The starting design is a 74-residue minibinder that lays two helices against a bacterial universal stress protein. All structures and outcomes described here are computed, and none has been measured.

Target sequence: MYSKILVPLDGSTRAETILPHALSLATKYQAKLLLLQVVEPVVAMVTPYDMVPYVDNEAAERQLQEARSYLASKEGEVRGQGINVKTIVESGPVVTAILDVAEREKADLIAMASHGRTGLSRVFYGSVAAGILHKADRPLLLIRASD

Starting binder sequence: NLEELVEEYVKLDEQYWVIFKLAKKIKYKIKYYDGDDDEEYKNLKKIYILLLKEMIKLKKQIKEFEEKIEEAMQ

This is the structural model for those sequences.
Amino acid sequence: MYSKILVPLDGSTRAETILPHALSLATKYQAKLLLLQVVEPVVAMVTPYDMVPYVDNEAAERQLQEARSYLASKEGEVRGQGINVKTIVESGPVVTAILDVAEREKADLIAMASHGRTGLSRVFYGSVAAGILHKADRPLLLIRASD
Amino acid sequence: NLEELVEEYVKLDEQYWVIFKLAKKIKYKIKYYDGDDDEEYKNLKKIYILLLKEMIKLKKQIKEFEEKIEEAMQ
């Protein structure tokens, strides 16, 4: 049924609650997992007085390296269970980036966790899941990472 | 209503994507600028700054709609 499952993650334990579900499906259908982390551009003001924005390249590179390192760790865990896996770090707005990667990689399922509250993680807002559902042209597995 | 909030949120997210990609193109032109026209170079930098300001504005609007949708989904 499924051959490629896209799994958005963001380094939080709430996002990772999808992993047991994704691993179960990947085992059952002998599917490949695509572990994705979206990092947003780091745009900042130079000073409050000048109001001149800039891209903080050092912060952006740190975020990319952190995302790569995090996904490499999760890749190792997944491969340790005999599951075919690929990691992807994508830059951009969250909903469009997830959908763009899903189309580009030919994912036939998007599997993610969401929760009804937080000011921190963008991937796990119910709004992100709702946005993906609003635009989605493929199956979506959504679990609530509740408390 | 929730459907209208989500529709607007998705539009803002797509607009941010478009501006982001355009900002990357302009940044590339600045980085590899090989002309001898100081005014053209300055105009490229002005355009880049305007695009970054638009990204900041869109990000704030996106966060506002994310919050409204989260509240409506409670």
């Amino acid at each position: 049924m499924y051959s490629k499952i896209l799994v958005p993650l963001d380094g939080s334990t709430r996002a990772e609650t999808i992993l047991p579900h994704a691993l179960s499906l990947a085992t059952k259908y002998q599917a490949k997992l695509l572990l994705l982390q979206v990092v947003e551009p780091v745009v900042a003001m130079v000073t409050p007085y000048d109001m001149v924005p800039y891209v903080d390249n050092e912060a952006a590179e740190r975020q990319l390296q952190e995302a790569r390192s995090y996904l490499a760790s999760k890749e190792g865990e997944v491969r340790g269970q005999g599951i075919n896996v690929k990691t992807i770090v994508e830059s951009g707005p969250v909903v469009t980036a997830i959908l763009d990667v899903a189309e580009r990689e030919k994912a036939d399922l998007i599997a993610m966790a969401s929760h009804g509250r937080t000011g921190l993680s963008r991937v796990f807002y119910g709004s992100v899941a709702a946005g993906i559902l609003h635009k989605a042209d493929r199956p979506l597995l959504l679990i609530r990472a509740s408390d | 209503n929730l459907e209208e909030l989500v529709e607007e949120y998705v539009k803002l997210d797509e607009q941010y994507w478009v501006i982001f990609k355009l900002a990357k193109k302009i940044k590339y032109k600045i980085k590899y600028y090989d002309g001898d026209d100081d005014e053209e170079y300055k105009n490229l930098k002005k355009i880049y700054i305007l695009l970054l300001k638009e990204m900041i504005k869109l990000k704030k609007q996106i966060k506002e709609f994310e919050e409204k949708i989260e509240e409506a989904m409670q």

Helix 1 of the binder runs across the target's helical surface around Val95, Thr96 and Gly131 to Lys135, and continues over the target's loop residues Pro93 and Pro41. Helix 2 meets the target's nonpolar loop residues Val43, Met45 and Pro53 near its beginning, and the target's Gly126 and Ser127 near its end. Each step makes substitutions in the reference, meaning the best binder so far, and is compared with it. The starting design is the first reference.

The first step is W17H+I69N. Trp17, in helix 1, lies on the target's Gly92, Pro93 and Thr96, while Ile69, in helix 2, rests against the target's Ser127. Predicted affinity falls sharply. The variant cannot be placed on the target with confidence, so its contacts are unknown. Both substitutions exchange a hydrophobic side chain for a more polar one, which may remove needed packing, but their effects cannot be separated.

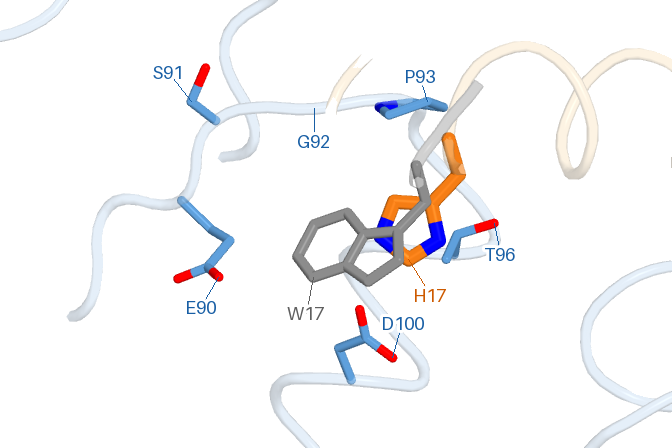
W17H near the target's Gly92, Pro93 and Thr96, with the old side chain in gray, the new one in orange and target residues in blue. In every panel, a dashed line is a polar contact in that particular model; the discussion ignores those that don't recur across predictions.

Step 2 combines Y9Q+I56Y. Tyr9, in helix 1, packs against the target's Val95 and Ser127, and Ile56, in helix 2, against the target's Val43 and Met45. The pair is expected to reduce affinity greatly. Gln9 only grazes the target's Ser127, and Tyr56 finds no lasting partner. Packing is lost on both helices, and either loss could be responsible.

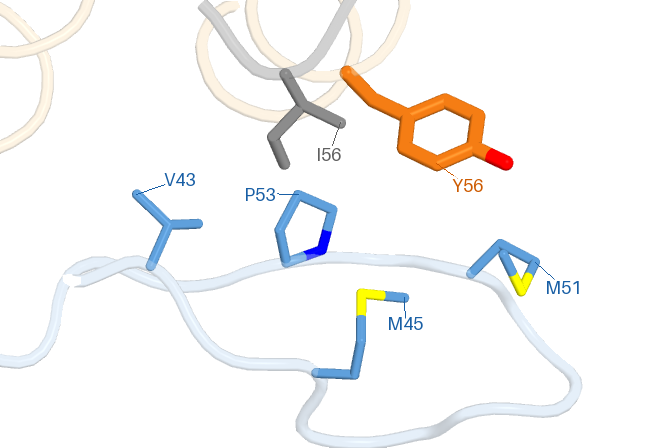
I56Y beside the target's Val43, Met45, Met51 and Pro53.

Next comes E70T, late in helix 2. Glu70 touches the target's Tyr125 and hydrogen-bonds to the backbone of Gly126 and Ser127, as well as to the serine side chain. Predicted affinity is essentially unchanged. Thr70 has no stable contact, although the binder's Glu3 and Glu7 gain interactions with the target's His134. The glutamate's bonds may be worth little overall because water can satisfy the same groups.

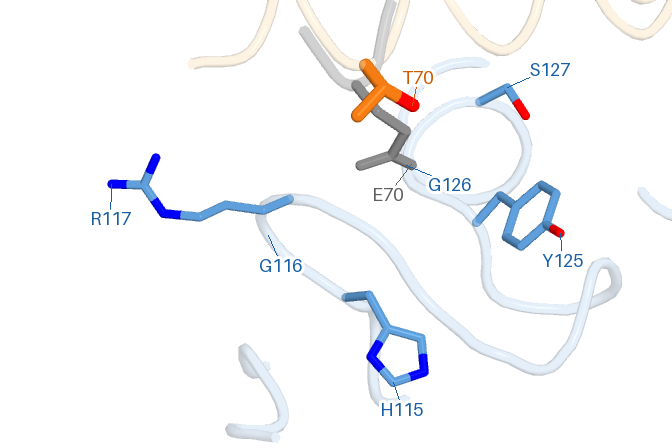
E70T with the target's Tyr125, Gly126 and Ser127.

In step 4, E14R+L52F, each helix receives a substitution. Glu14 forms a salt bridge with the target's Lys135, and Leu52 sits among the target's Val43, Pro53, Tyr54 and Val55. Predicted affinity falls. Arg14 turns to the target's Thr96 and pairs with Asp100, while Phe52 keeps the leucine's partners. The new salt bridge may be a poor replacement, or the ring may fit less comfortably than leucine.

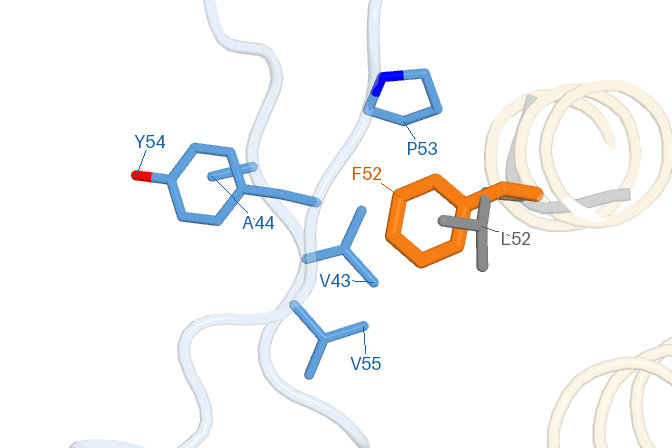
L52F among the target's Val43, Pro53, Tyr54 and Val55.

Step 5 is V10Q, in helix 1, where the valine packs on the target's Gly131, His134 and Lys135. This substitution is expected to reduce affinity. Gln10 still touches the target's Gly131 and Lys135 and adds a hydrogen bond to the glycine backbone, but it loses His134. Glycine leaves a shallow hollow on a helix, and a compact nonpolar group probably fills it better than a flexible amide.

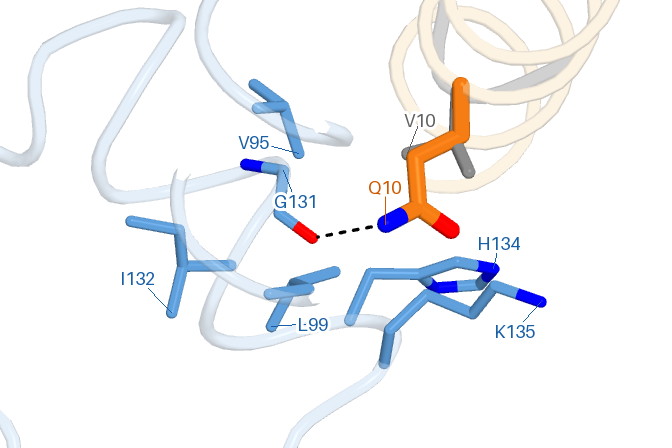
V10Q facing the target's Gly131, His134 and Lys135.

Y48K+Q74E follows. Tyr48, in helix 2, just brushes the target's Val55, and Gln74, at the binder's tip, has no regular partner. There is no appreciable change in predicted affinity. Neither new residue holds a contact with the target, which suggests that these peripheral positions can accept a charge.

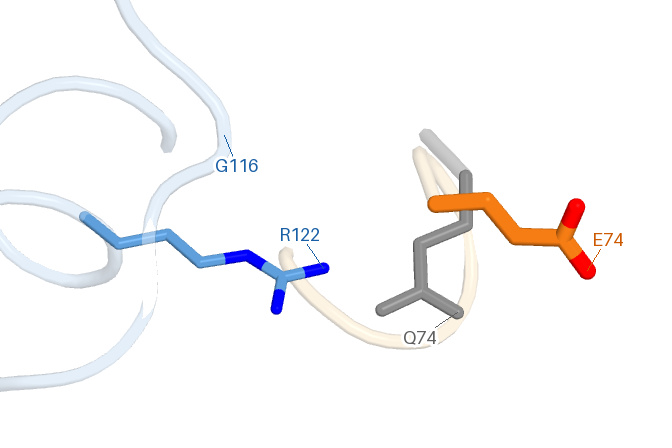
Q74E shown with the target's Gly116 and Arg122.

Step 7 tests E66I in helix 2, where the glutamate leans on the target's Ser127. Predicted affinity holds level. Ile66 touches the same serine, so this contact apparently needs no charge. Elsewhere, small gains accompany the loss of the salt bridge between the binder's Lys59 and the target's Glu40.

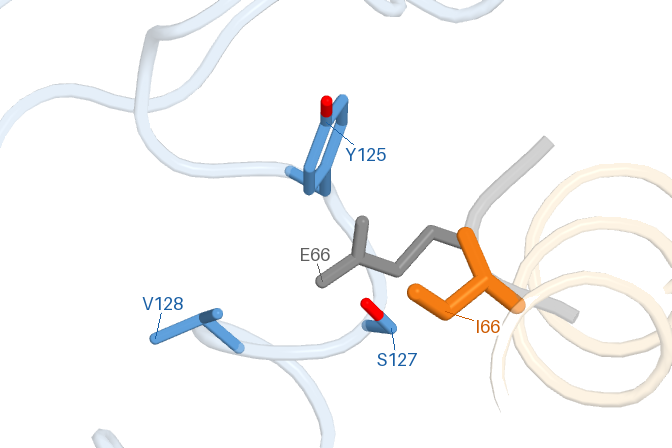
E66I next to the target's Tyr125, Ser127 and Val128.

Step 8 makes Y9Q alone, again removing the ring that lies on the target's Val95 and Ser127. The result is a large fall in predicted affinity. Gln9 keeps only a glancing contact with the serine, presumably because it lacks the broad, rigid surface that spans both residues. This substitution is enough to account for step 2, leaving the effect of I56Y unknown.

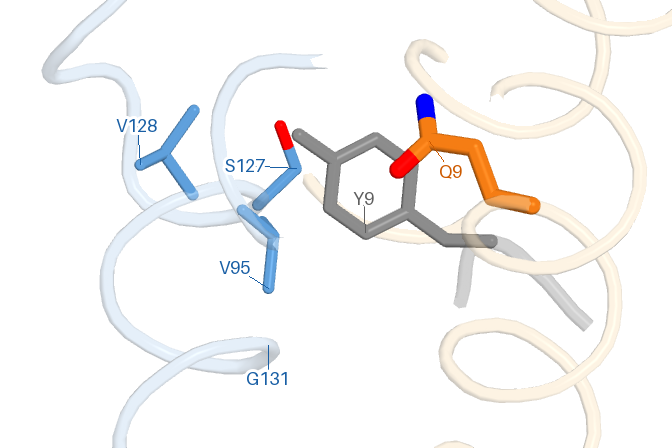
Y9Q with the target's Val95, Ser127, Val128 and Gly131.

Step 9 pairs Y16F+E70D. Tyr16, in helix 1, touches the target's Pro41 and Pro93, and Glu70 meets the target's Tyr125 to Ser127. Affinity is expected to stay about the same. Phe16 retains only the target's Pro41, while Asp70 keeps the backbone hydrogen bonds and touches the target's Arg117. Both substitutions are conservative, and neither the hydroxyl nor the longer acid seems essential.

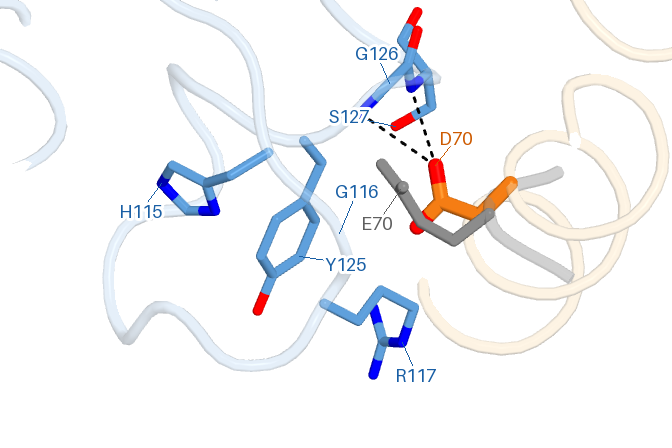
E70D near the target's Arg117, Gly126 and Ser127.

Step 10 is I49V, early in helix 2, where the isoleucine packs on the target's Pro53. Predicted affinity rises, and this variant becomes the reference. Val49 touches the same proline, so the contacts do not explain the gain. Being one carbon smaller may let it sit more easily against the rigid ring.

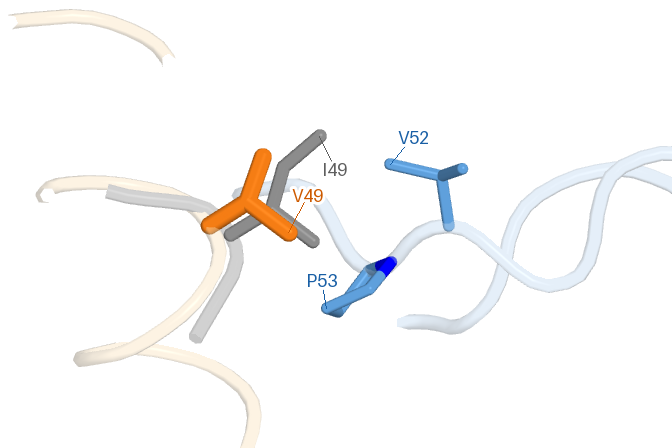
I49V beside the target's Val52 and Pro53.

With Val49 carried forward, step 11 adds Y9F+Y48G. Tyr9 spans the target's Val95 and Ser127, and Tyr48 lightly touches the target's Val55. Together the substitutions are expected to reduce affinity. The binder shifts: Phe9 keeps only the target's Ser127, Gly48 grazes the target's Pro53, and the binder's Leu52 loses the target's Val43 and Tyr54. The missing hydroxyl may matter at position 9. Alternatively, since position 48 accepted lysine, glycine may be loosening the helix there.

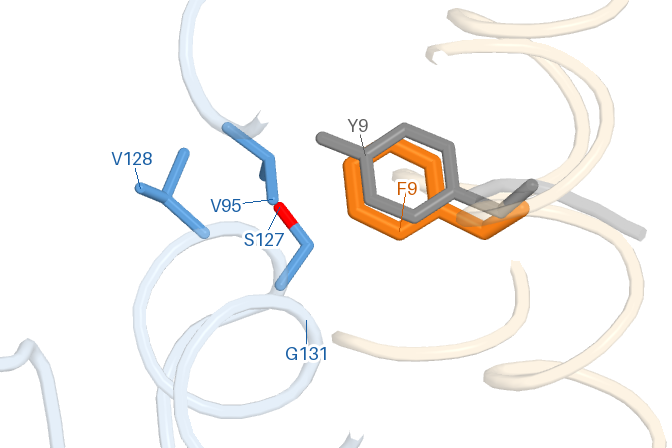
Y9F with the target's Val95, Ser127 and Gly131.

Step 12 introduces K27Q+E66Y. Lys27, late in helix 1, hydrogen-bonds to the target's Asn57, and Glu66 touches the target's Ser127. Predicted affinity falls. Gln27 keeps its bond and adds another to the target's Val55 backbone, while Tyr66 spreads over the target's Arg122, Tyr125 and Ser127. However, the binder moves, and its Tyr9 and Asp13 lose their packing on the target's Val95. The added contacts may come at the expense of the overall fit, though neither substitution can be singled out.

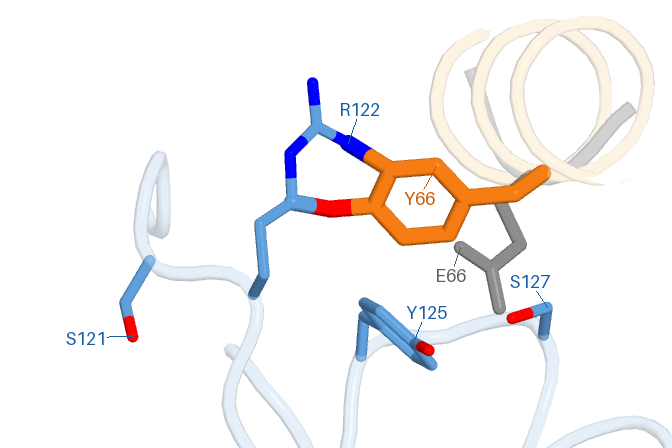
E66Y alongside the target's Arg122, Tyr125 and Ser127.

In step 13 the substitutions are F20Y+E66T. Phe20, in helix 1, covers the target's Pro41, Ser91 and Gly92, and Glu66 rests on the target's Ser127. Little changes in predicted affinity. Tyr20 packs on the target's Pro41, Val43 and Val55 and hydrogen-bonds to the Val42 backbone, while Thr66 stays on the serine. The binder shifts much as in step 12, so that movement need not be costly in itself. The tyrosine's new contacts may compensate here.

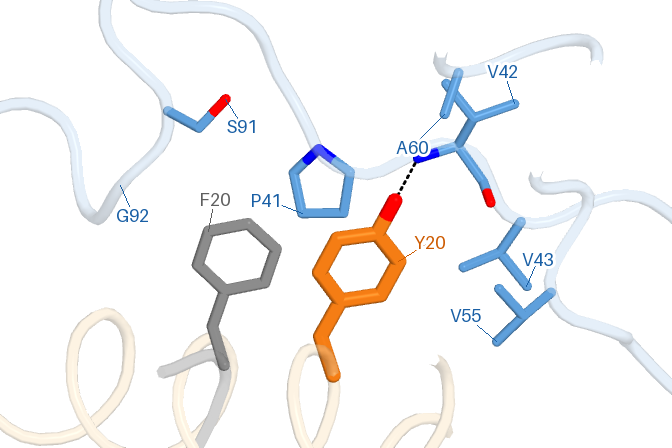
F20Y among the target's Pro41, Val42, Val43 and Val55.

Step 14, D13E, lengthens an acid in the middle of helix 1. Asp13 packs on the target's Pro93 and Val95 and hydrogen-bonds to both the backbone and side chain of Thr96. A fall in affinity is predicted. Glu13 bonds to the target's Val94 backbone instead, the binder shifts, and its Glu14 loses the target's Lys135. Aspartate is well shaped to cap the start of a helix, and the extra carbon probably spoils that geometry without providing useful packing.

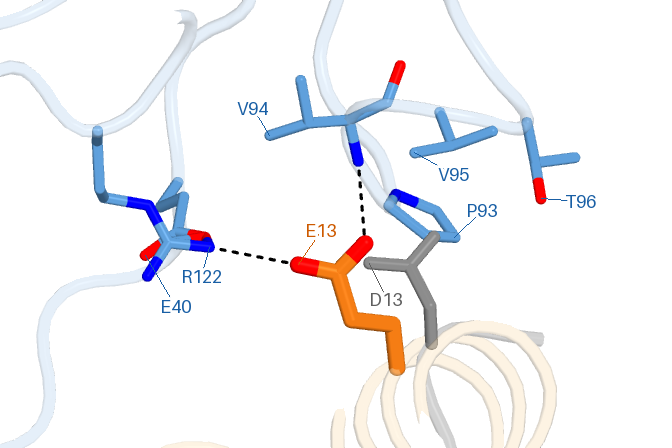
D13E near the target's Pro93, Val94, Val95 and Thr96.

Step 15 makes D13Y, replacing the same aspartate that bonds to the target's Thr96. Predicted affinity remains about where it was. Tyr13 loses the hydrogen bonds but packs across the target's Pro93, Val94 and Val95. Thus the charge appears dispensable if a ring covers this nonpolar patch, an option that glutamate does not offer.

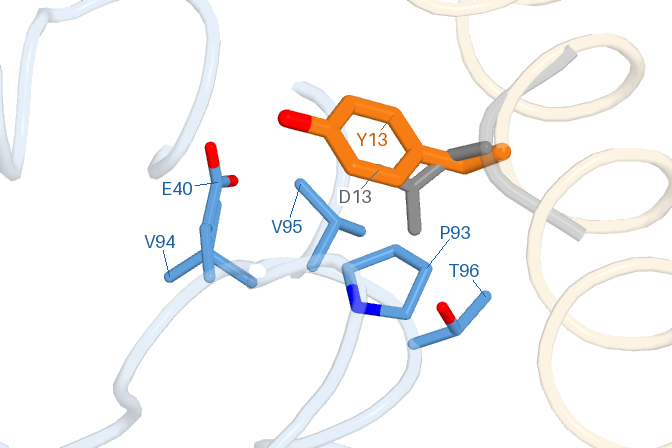
D13Y against the target's Pro93, Val94 and Val95.

Step 16 is W17M+E70D. In the current reference, Trp17 touches the target's Gly92, Pro93, Thr96, Ala97 and Asp100, and Glu70 bonds to the backbone of the target's Gly126 and Ser127. The pair is expected to enhance affinity, and both substitutions join Val49 in the new reference. Met17 packs on the target's Pro93, Thr96 and Ala97, Asp70 keeps the bond to the target's Ser127 backbone, and the binder's Lys21 gains a salt bridge with the target's Asp100. Slim, flexible methionine may preserve nonpolar packing while opening room for the lysine. The level result with E70D in step 9 fits this reading, but W17M is never tested alone.

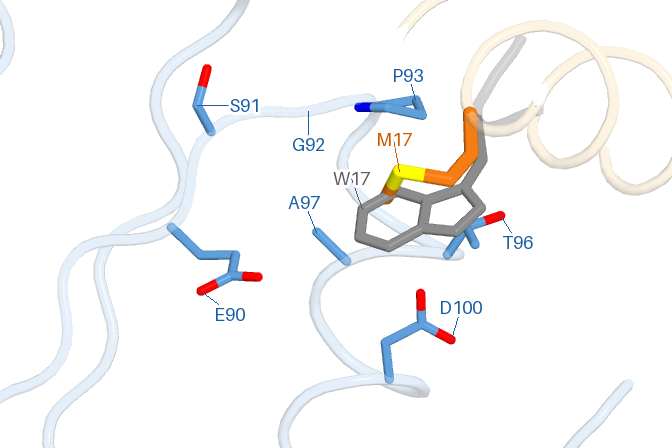
W17M with the target's Pro93, Thr96, Ala97 and Asp100.

Step 17 is A23Y, at a helix 1 position with no persistent target contact. Predicted affinity is about equal to that of the reference. Tyr23 reaches the target's Val55, but this contact at the edge of the interface probably buries too little surface to matter.

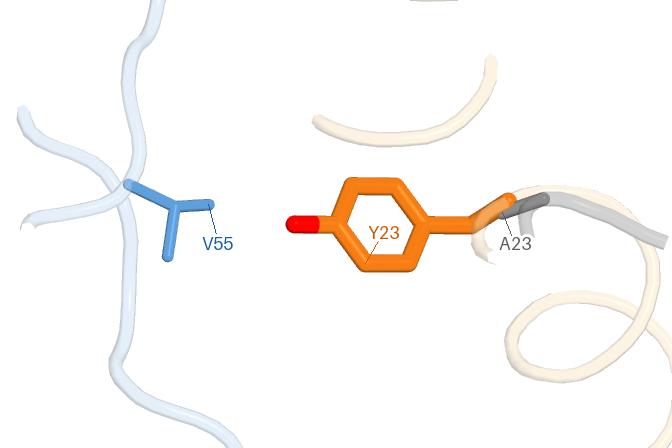
A23Y and the target's Val55.

Step 18 combines V6L+K63R. Val6, in helix 1, packs on the target's Ala130 and His134, while Lys63, in helix 2, has no settled partner. Predicted affinity shows no clear change. Leu6 keeps the valine's contacts, and Arg63 forms a salt bridge with the target's Glu40. Meanwhile, the binder's Tyr9 loses the target's Ser127 and its Val10 loses the target's His134, so gains and losses may cancel.

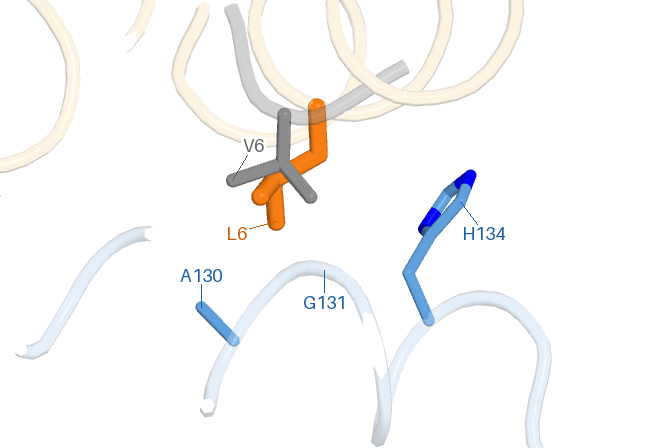
V6L beside the target's Ala130, Gly131 and His134.

The best design is the reference from step 16, carrying W17M+I49V+E70D. Its modelled interface is confident, and its predicted affinity is far higher than that of the starting design.

Final binder sequence: NLEELVEEYVKLDEQYMVIFKLAKKIKYKIKYYDGDDDEEYKNLKKIYVLLLKEMIKLKKQIKEFEEKIDEAMQ

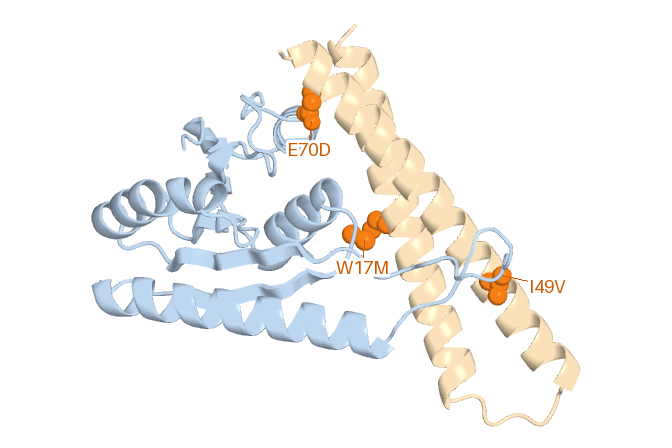
The final complex, with the target in pale blue, the binder in pale orange and the side chains that differ from the start as orange spheres.

For this target, the predictions favor a closely fitted helix 1. Binder position 9 prefers tyrosine over the target's Val95 and Ser127, and position 10 a compact nonpolar residue against the target's Gly131 and His134. Position 13 accepts either aspartate bonded to the target's Thr96 or tyrosine covering the target's Pro93 to Val95. The best model places methionine at 17 and aromatic rings at 16 and 20 by the target's prolines, flanked by salt bridges from the binder's Glu14 and Lys21 to the target's Lys135 and Asp100.

On helix 2, the predictions favor valine at 49 against the target's Pro53, and the best model retains Leu52 and Ile56 on the target's nonpolar loop. Binder positions 66 and 70 tolerate several side chains, and extra contacts from 23 or 63 bring no clear predicted benefit. The substitutions to avoid are glutamine at 9 or 10 and glutamate at 13. More polar residues at 17 and 69, arginine at 14, glycine at 48, glutamine at 27, phenylalanine at 9 or 52 and tyrosine at 56 or 66 also call for caution, although each is tested only in combination.